User: The target is the Reductase C-terminal domain-containing protein from Streptomycetaceae: MALLPADGFVAQFMTQDGGRYTEPLICWREDDTCVYGMVLHKGSLRRAEALNGFLNYRTAEEQAERRLHAVG

The starting binder is this nanobody, numbered sequentially along its chain: QVQLQESGGGLVQPGGSLRLSCAASGSTSGIEITGWYRQDPGKGRELVALIFSSGATLYAGSVKGRFTISRDNAKNTVYLEMSSLKPEDTAVYYCNAAKRVGSTTYEHFWGQGTQVTVSS

This is the structural model for those sequences.
Amino acid sequence: MALLPADGFVAQFMTQDGGRYTEPLICWREDDTCVYGMVLHKGSLRRAEALNGFLNYRTAEEQAERRLHAVG
Amino acid sequence: QVQLQESGGGLVQPGGSLRLSCAASGSTSGIEITGWYRQDPGKGRELVALIFSSGATLYAGSVKGRFTISRDNAKNTVYLEMSSLKPEDTAVYYCNAAKRVGSTTYEHFWGQGTQVTVSS
């Protein structure tokens, strides 16, 4: 089992209402031939793909882009 | 310090195939993760596929079974074989390489992107 840096990556999720949110990846975990993106969920490191609402991994959004979307 | 050159994009009909290439040059020692992302309008780049130095791979759910990532170490090149292409796959595809620069840190390098358009 190996933990690798995941700086600059997030996991994206969808809420029940169809909204979207992201959580930073803490690391990538490599087990044999499998790789998992890991996030903090309720104080524990969890596989992002195992959590409800998981959509995909993404690069982190720019601060200015988030402000533009919030205004617009 | 690391330059990535994508190629292989183009216009293809639905159901068609393309192979993208990402050739790395410069100081490539220490690259541990290489992958493909595509641009989602108004947001960051979404993951398509990764290949790790161990050979392990990770795919976005939307491309599993249709896309294959592979590496040719002799050419410092990573490929994305795309089959059963759909209009939803239309995007600019970017290559990213993560190079180890510290015990817990990667520096990321991006290519300029290659356009894939799936349309009849």

Advisor: All structures and binding outcomes here are computer predictions, not measurements.

User: True or false: the I33V, N96M design binds less tightly than the starting nanobody.

Advisor: True, it is predicted to bind far less tightly. In CDR1, I33 grazes target P5 and W28, whereas the shorter valine makes no lasting contact. In CDR3, M96 gains packing against target F9. Either mutation could be responsible, and the starting design remains the incumbent.

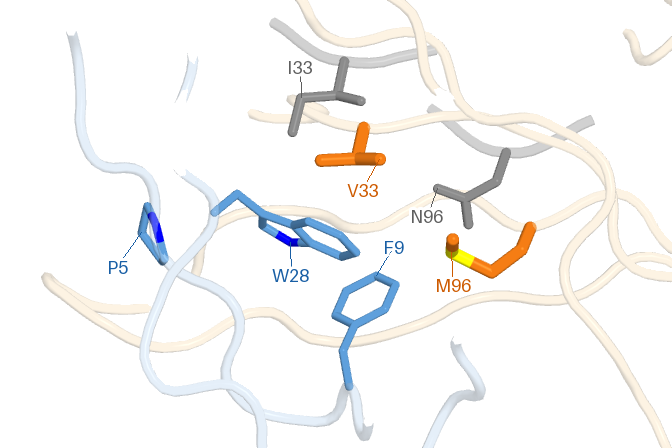
I33V and N96M near target P5, F9 and W28, with old side chains gray, new ones orange and target residues blue. Throughout, dashed lines are the polar contacts of just the one model drawn; the discussion ignores those that don't recur across predictions.

User: Describe how the S54D, A56G design binds compared with the incumbent.

Advisor: It is predicted to bind far more weakly. In the incumbent's CDR2, S54 hydrogen-bonds to target E30, and A56 rests against E30 and T33. The mutant cannot be placed reliably, so charge repulsion and lost packing are only plausible explanations.

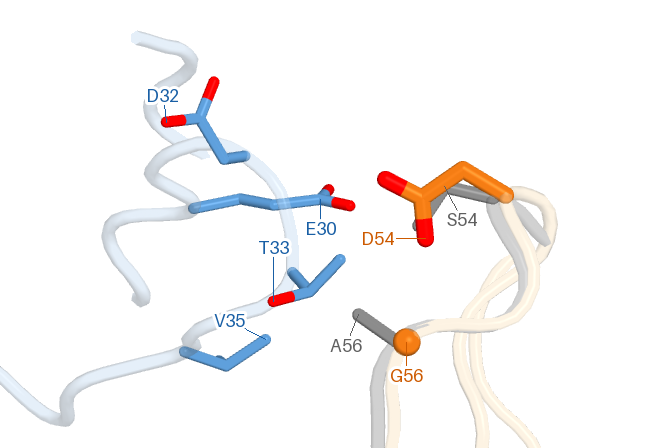
S54D and A56G, overlaid on the earlier pose, with target E30, D32, T33 and V35.

User: Sort S54E into one of three bins: stronger binder, weaker binder, or no change.

Advisor: Weaker binder, by a large predicted margin. Serine's hydrogen bond to target E30 gives way to two neighbouring negative charges, which probably repel.

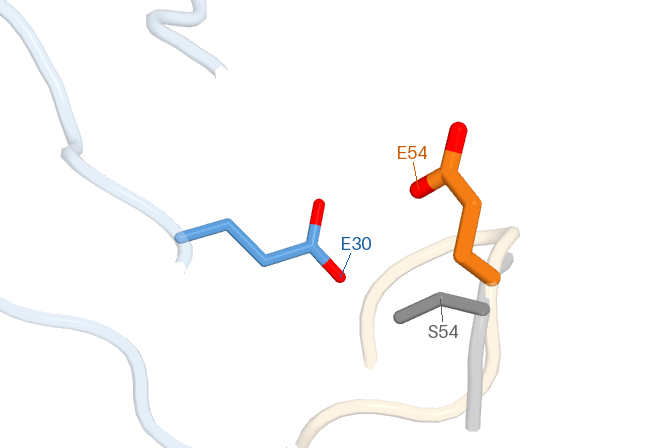
S54E beside target E30.

User: How does L58E look for binding?

Advisor: Poor; predicted binding deteriorates sharply. L58 in CDR2 lies against target W28 and Y57. With glutamate, the nanobody docks differently, and E58 forms a salt bridge with target R29 and touches L45. The aromatic patch probably accommodates a charge badly.

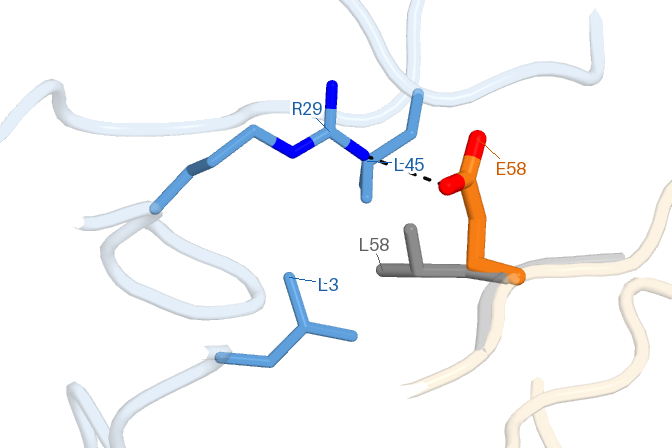
L58E with target L3, R29 and L45, the old binder overlaid on the new pose.

User: In what direction, if any, would E32G with L50F move binding?

Advisor: Steeply downward, in the prediction. G32 in CDR1 loses a faint contact with target L4. In CDR2, F50 keeps leucine's contact with target W28 and adds F9, while binder T57 gains backbone hydrogen bonds to target T33 and V35. These contacts do not explain the drop, and neither mutation is isolated.

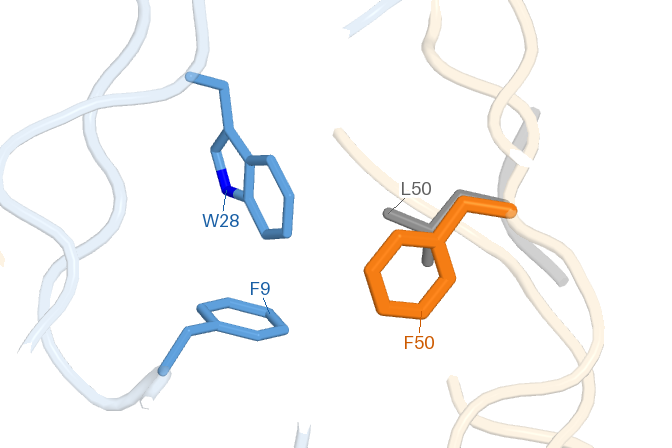
L50F with target F9 and W28.

User: Up, down, or flat: binding after T57L?

Advisor: Up, as modelled, so this becomes the incumbent. T57 in CDR2 only brushes target T33, and leucine brushes both T33 and V35. Framework E46 also gains a hydrogen bond to target N56. With such light local contact, the benefit may come from how the whole nanobody settles.

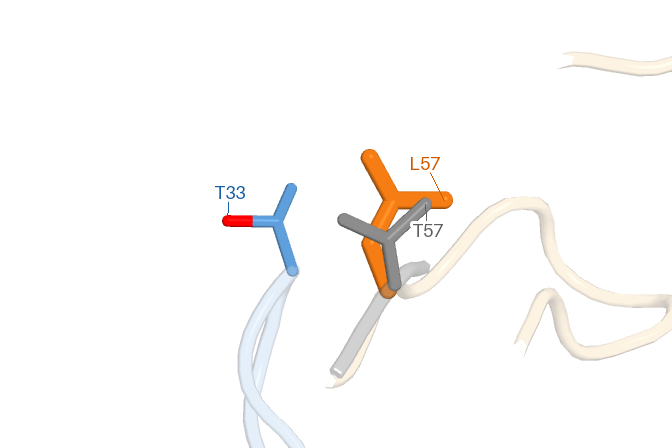
T57L beside target T33.

User: True or false: the Y106N design binds less tightly than the incumbent.

Advisor: True, predicted binding is far weaker. In CDR3, asparagine keeps tyrosine's packing against target P5 and adds a hydrogen bond to its backbone, while binder H108 gains one to the backbone of target D7. The contacts leave the loss unexplained.

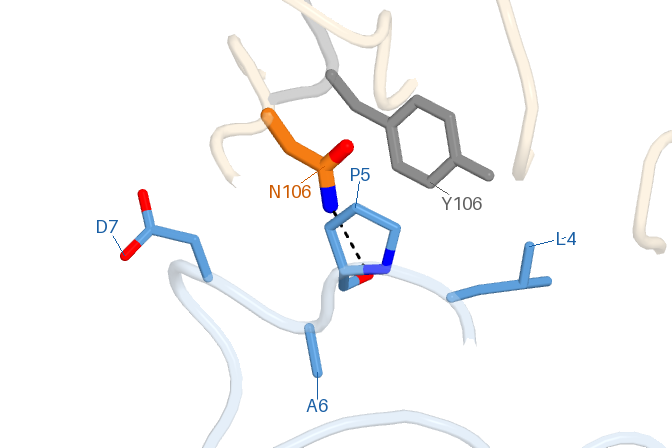
Y106N with target L4, P5, A6 and D7.

User: Describe how the F52I design binds compared with the incumbent.

Advisor: It is expected to bind more tightly, and F52I joins T57L in the incumbent. F52 in CDR2 contacts target L4, W28 and V35; isoleucine trades W28 for E30. Binder I33 now packs against target L4, L50 reaches target V35, and L57 forms a backbone hydrogen bond with that valine. The smaller side chain may let its neighbours close in.

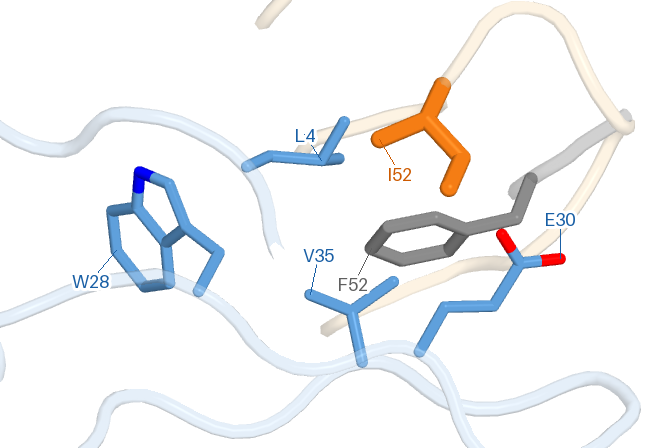
F52I among target L4, W28, E30 and V35.

User: Sort Y106N with H108N: stronger binder, weaker binder, or no change.

Advisor: Stronger binder, by prediction, and both mutations carry forward. The asparagines retain the packing of Y106 against target P5 and H108 against target F9. N106 adds hydrogen bonds to the target backbone at P5 and D7, and N108 at D7. Short amides seem to suit this loop's exposed backbone. Y106N alone fares badly before F52I, so its effect may depend on N108, I52 or both.

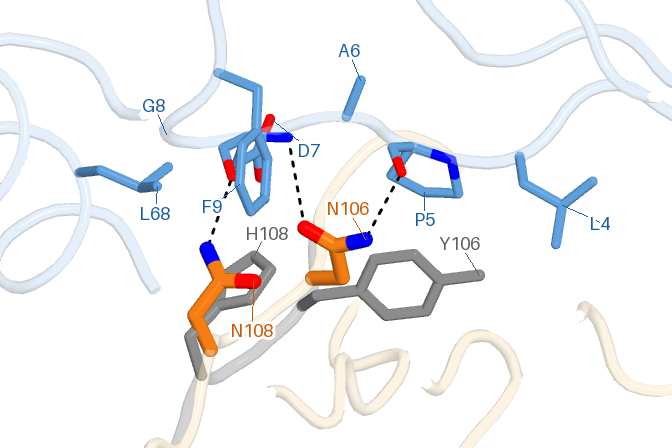
Y106N and H108N along the target stretch from L4 to F9.

User: How does I33Y with T105I look for binding?

Advisor: Poor; computed binding deteriorates. Y33 keeps isoleucine's contacts with target L4 and W28 and adds hydrogen bonds to W28 and the P5 backbone. CDR3 position 105 skims target P5 and D7 either way. Other contacts shift, with binder L50 losing target V35 and A56 losing target C34. The larger ring may unsettle CDR2, though T105I could contribute.

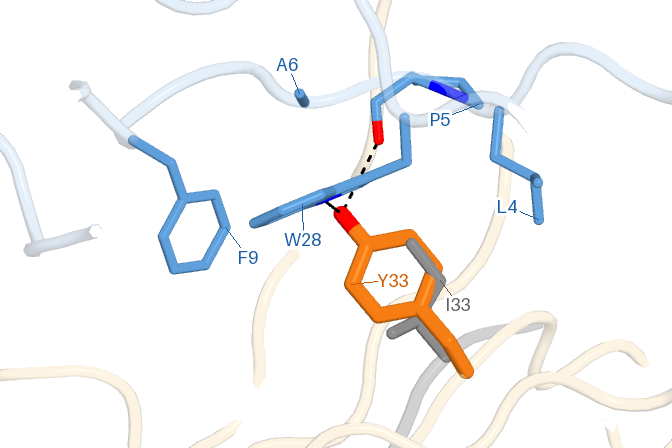
I33Y with target L4, P5, A6, F9 and W28.

User: In what direction, if any, would I52K move binding?

Advisor: Downward, in the prediction. Lysine keeps contact with target E30 and V35 and forms a salt bridge with E30, but gives up L4. Binder N106 and N108 also lose their hydrogen bonds to the backbone of target D7. The charge pair apparently cannot repay those losses.

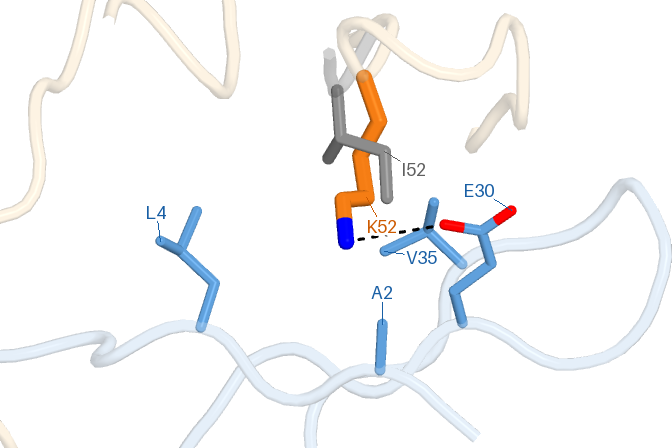
I52K with target A2, L4, E30 and V35.

User: Up, down, or flat: binding after L57E with E107H?

Advisor: About flat, as modelled, so the incumbent stays. E57 makes the same backbone hydrogen bonds to target T33 and V35 as L57, which may explain why such a different side chain is tolerated. CDR3 position 107 has no stable target contact before or after.

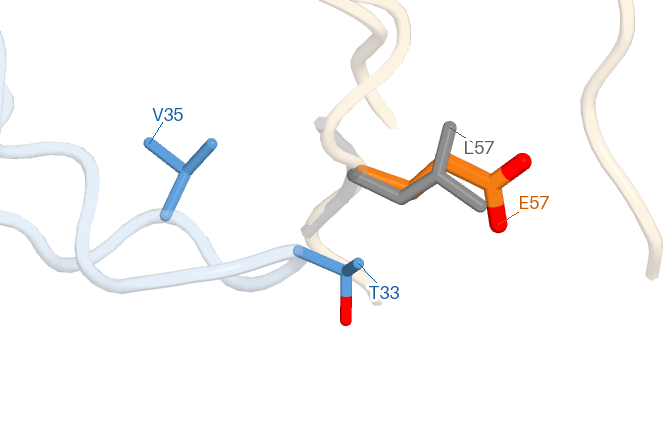
L57E beside target T33 and V35.

User: True or false: the design with E107H alone binds less tightly than the incumbent.

Advisor: False; predicted binding is roughly equal, and the mutation is not kept. Neither side chain consistently reaches the target. This suggests that L57E is also close to neutral.

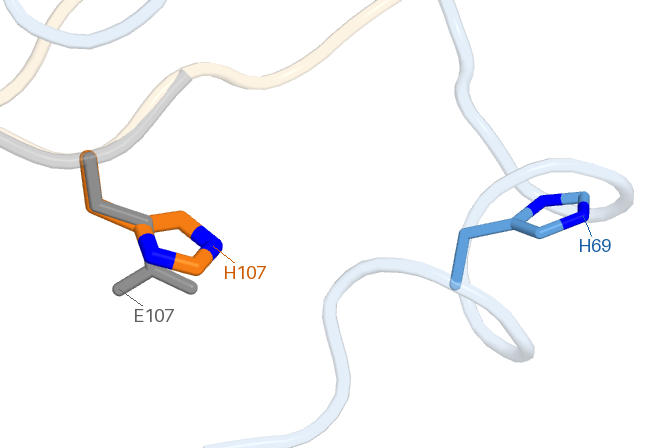
E107H with target H69.

User: Describe how the N106E design binds compared with the incumbent.

Advisor: It is predicted to bind far more weakly. Glutamate still touches target P5 but loses the hydrogen bonds to P5 and D7, and binder E32, I33 and L50 each lose packing. Unlike an amide, a carboxylate cannot donate hydrogen bonds to backbone carbonyls, which probably matters here.

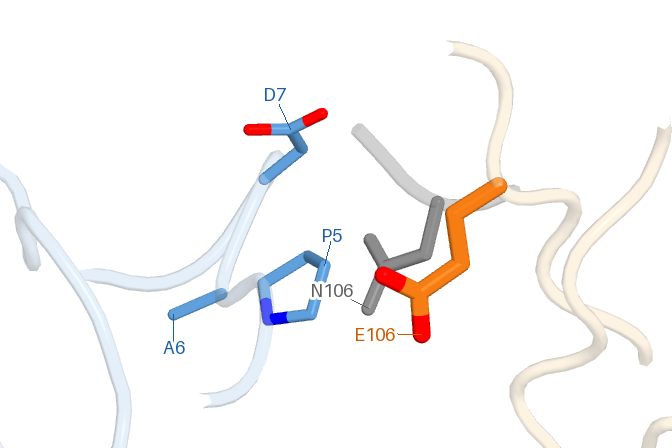
N106E with target P5, A6 and D7.

User: Sort L50Q: stronger binder, weaker binder, or no change.

Advisor: A far weaker binder, by prediction. L50 sits against target W28 and V35, and the glutamine design has no dependable docked structure. A polar amide is probably a poor match for that hydrophobic surface.

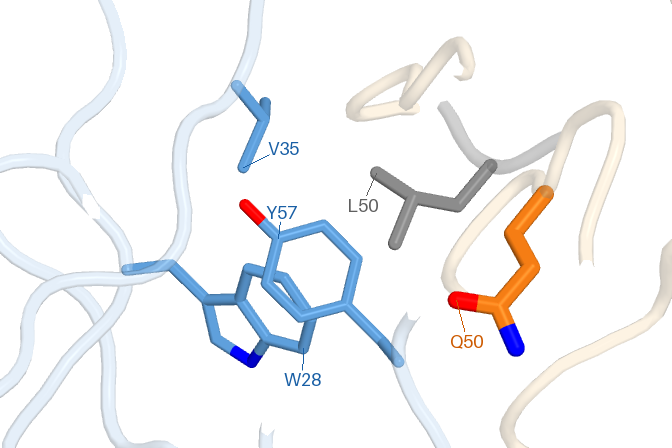
L50Q with target W28, V35 and Y57.

User: How does A56N with N106I look for binding?

Advisor: Poor; modelled binding declines. N56 keeps alanine's packing against target E30 and T33, loses C34, and hydrogen-bonds to E30 and the D32 backbone. I106 still touches target P5 but forfeits the hydrogen bonds to P5 and D7, and binder L50, I52 and L57 also lose contacts. The losses may outweigh the gains, but neither mutation can be singled out.

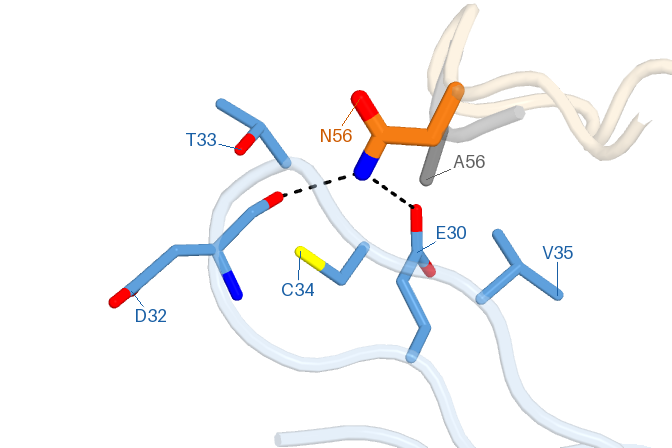
A56N with target E30, D32, T33, C34 and V35.

User: In what direction, if any, would S54E with T105I move binding?

Advisor: Far downward, in the prediction. Position 54 leaves its hydrogen bond with target E30 to contact L40, and position 105 moves from skimming target P5 and D7 to lying against P24. The nanobody has shifted, plausibly through repulsion from E30, since S54E alone also fares badly.

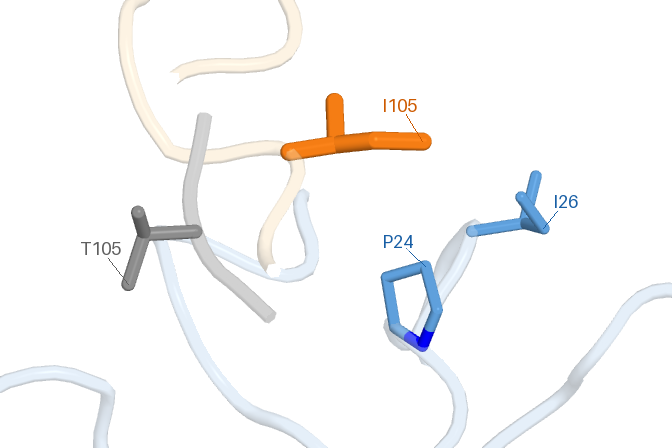
T105I with target P24 and I26, the old binder overlaid on the new pose.

User: Which design is best overall?

Advisor: The one carrying F52I, T57L, Y106N and H108N. It is predicted to bind far better than the start, with a confidently modelled interface: QVQLQESGGGLVQPGGSLRLSCAASGSTSGIEITGWYRQDPGKGRELVALIISSGALLYAGSVKGRFTISRDNAKNTVYLEMSSLKPEDTAVYYCNAAKRVGSTTNENFWGQGTQVTVSS

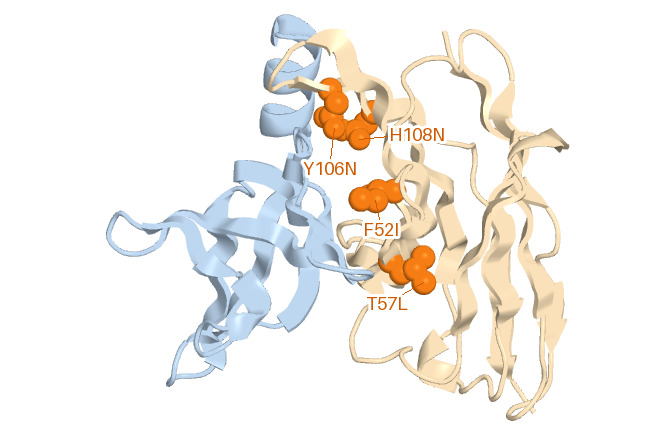
The final complex, target pale blue and binder pale orange, with the side chains changed by F52I, T57L, Y106N and H108N as orange spheres.

User: What does this target want from a binder?

Advisor: The predictions favor an aliphatic core, with binder I33, L50, I52 and L58 covering target L4, W28, V35 and Y57. Beside target E30, they favor keeping the small, neutral S54 and A56. In CDR3, they favor asparagines together at 106 and 108, hydrogen-bonding to the backbone of the target's P5 to D7 loop.

Backbone pairing also carries the modelled interface: binder R45 with target T59, L47 with target Y57, and L57 with target T33 and V35. Framework Y37 and W110 cover target F9. Binder position 57 accepts leucine or glutamate, and 107 glutamate or histidine.

The predictions argue against acidic side chains at binder positions 54, 58 and 106, glutamine at 50 and lysine at 52. An added hydrogen bond or salt bridge does not ensure better predicted binding, so each needs weighing against what the rest of the interface loses.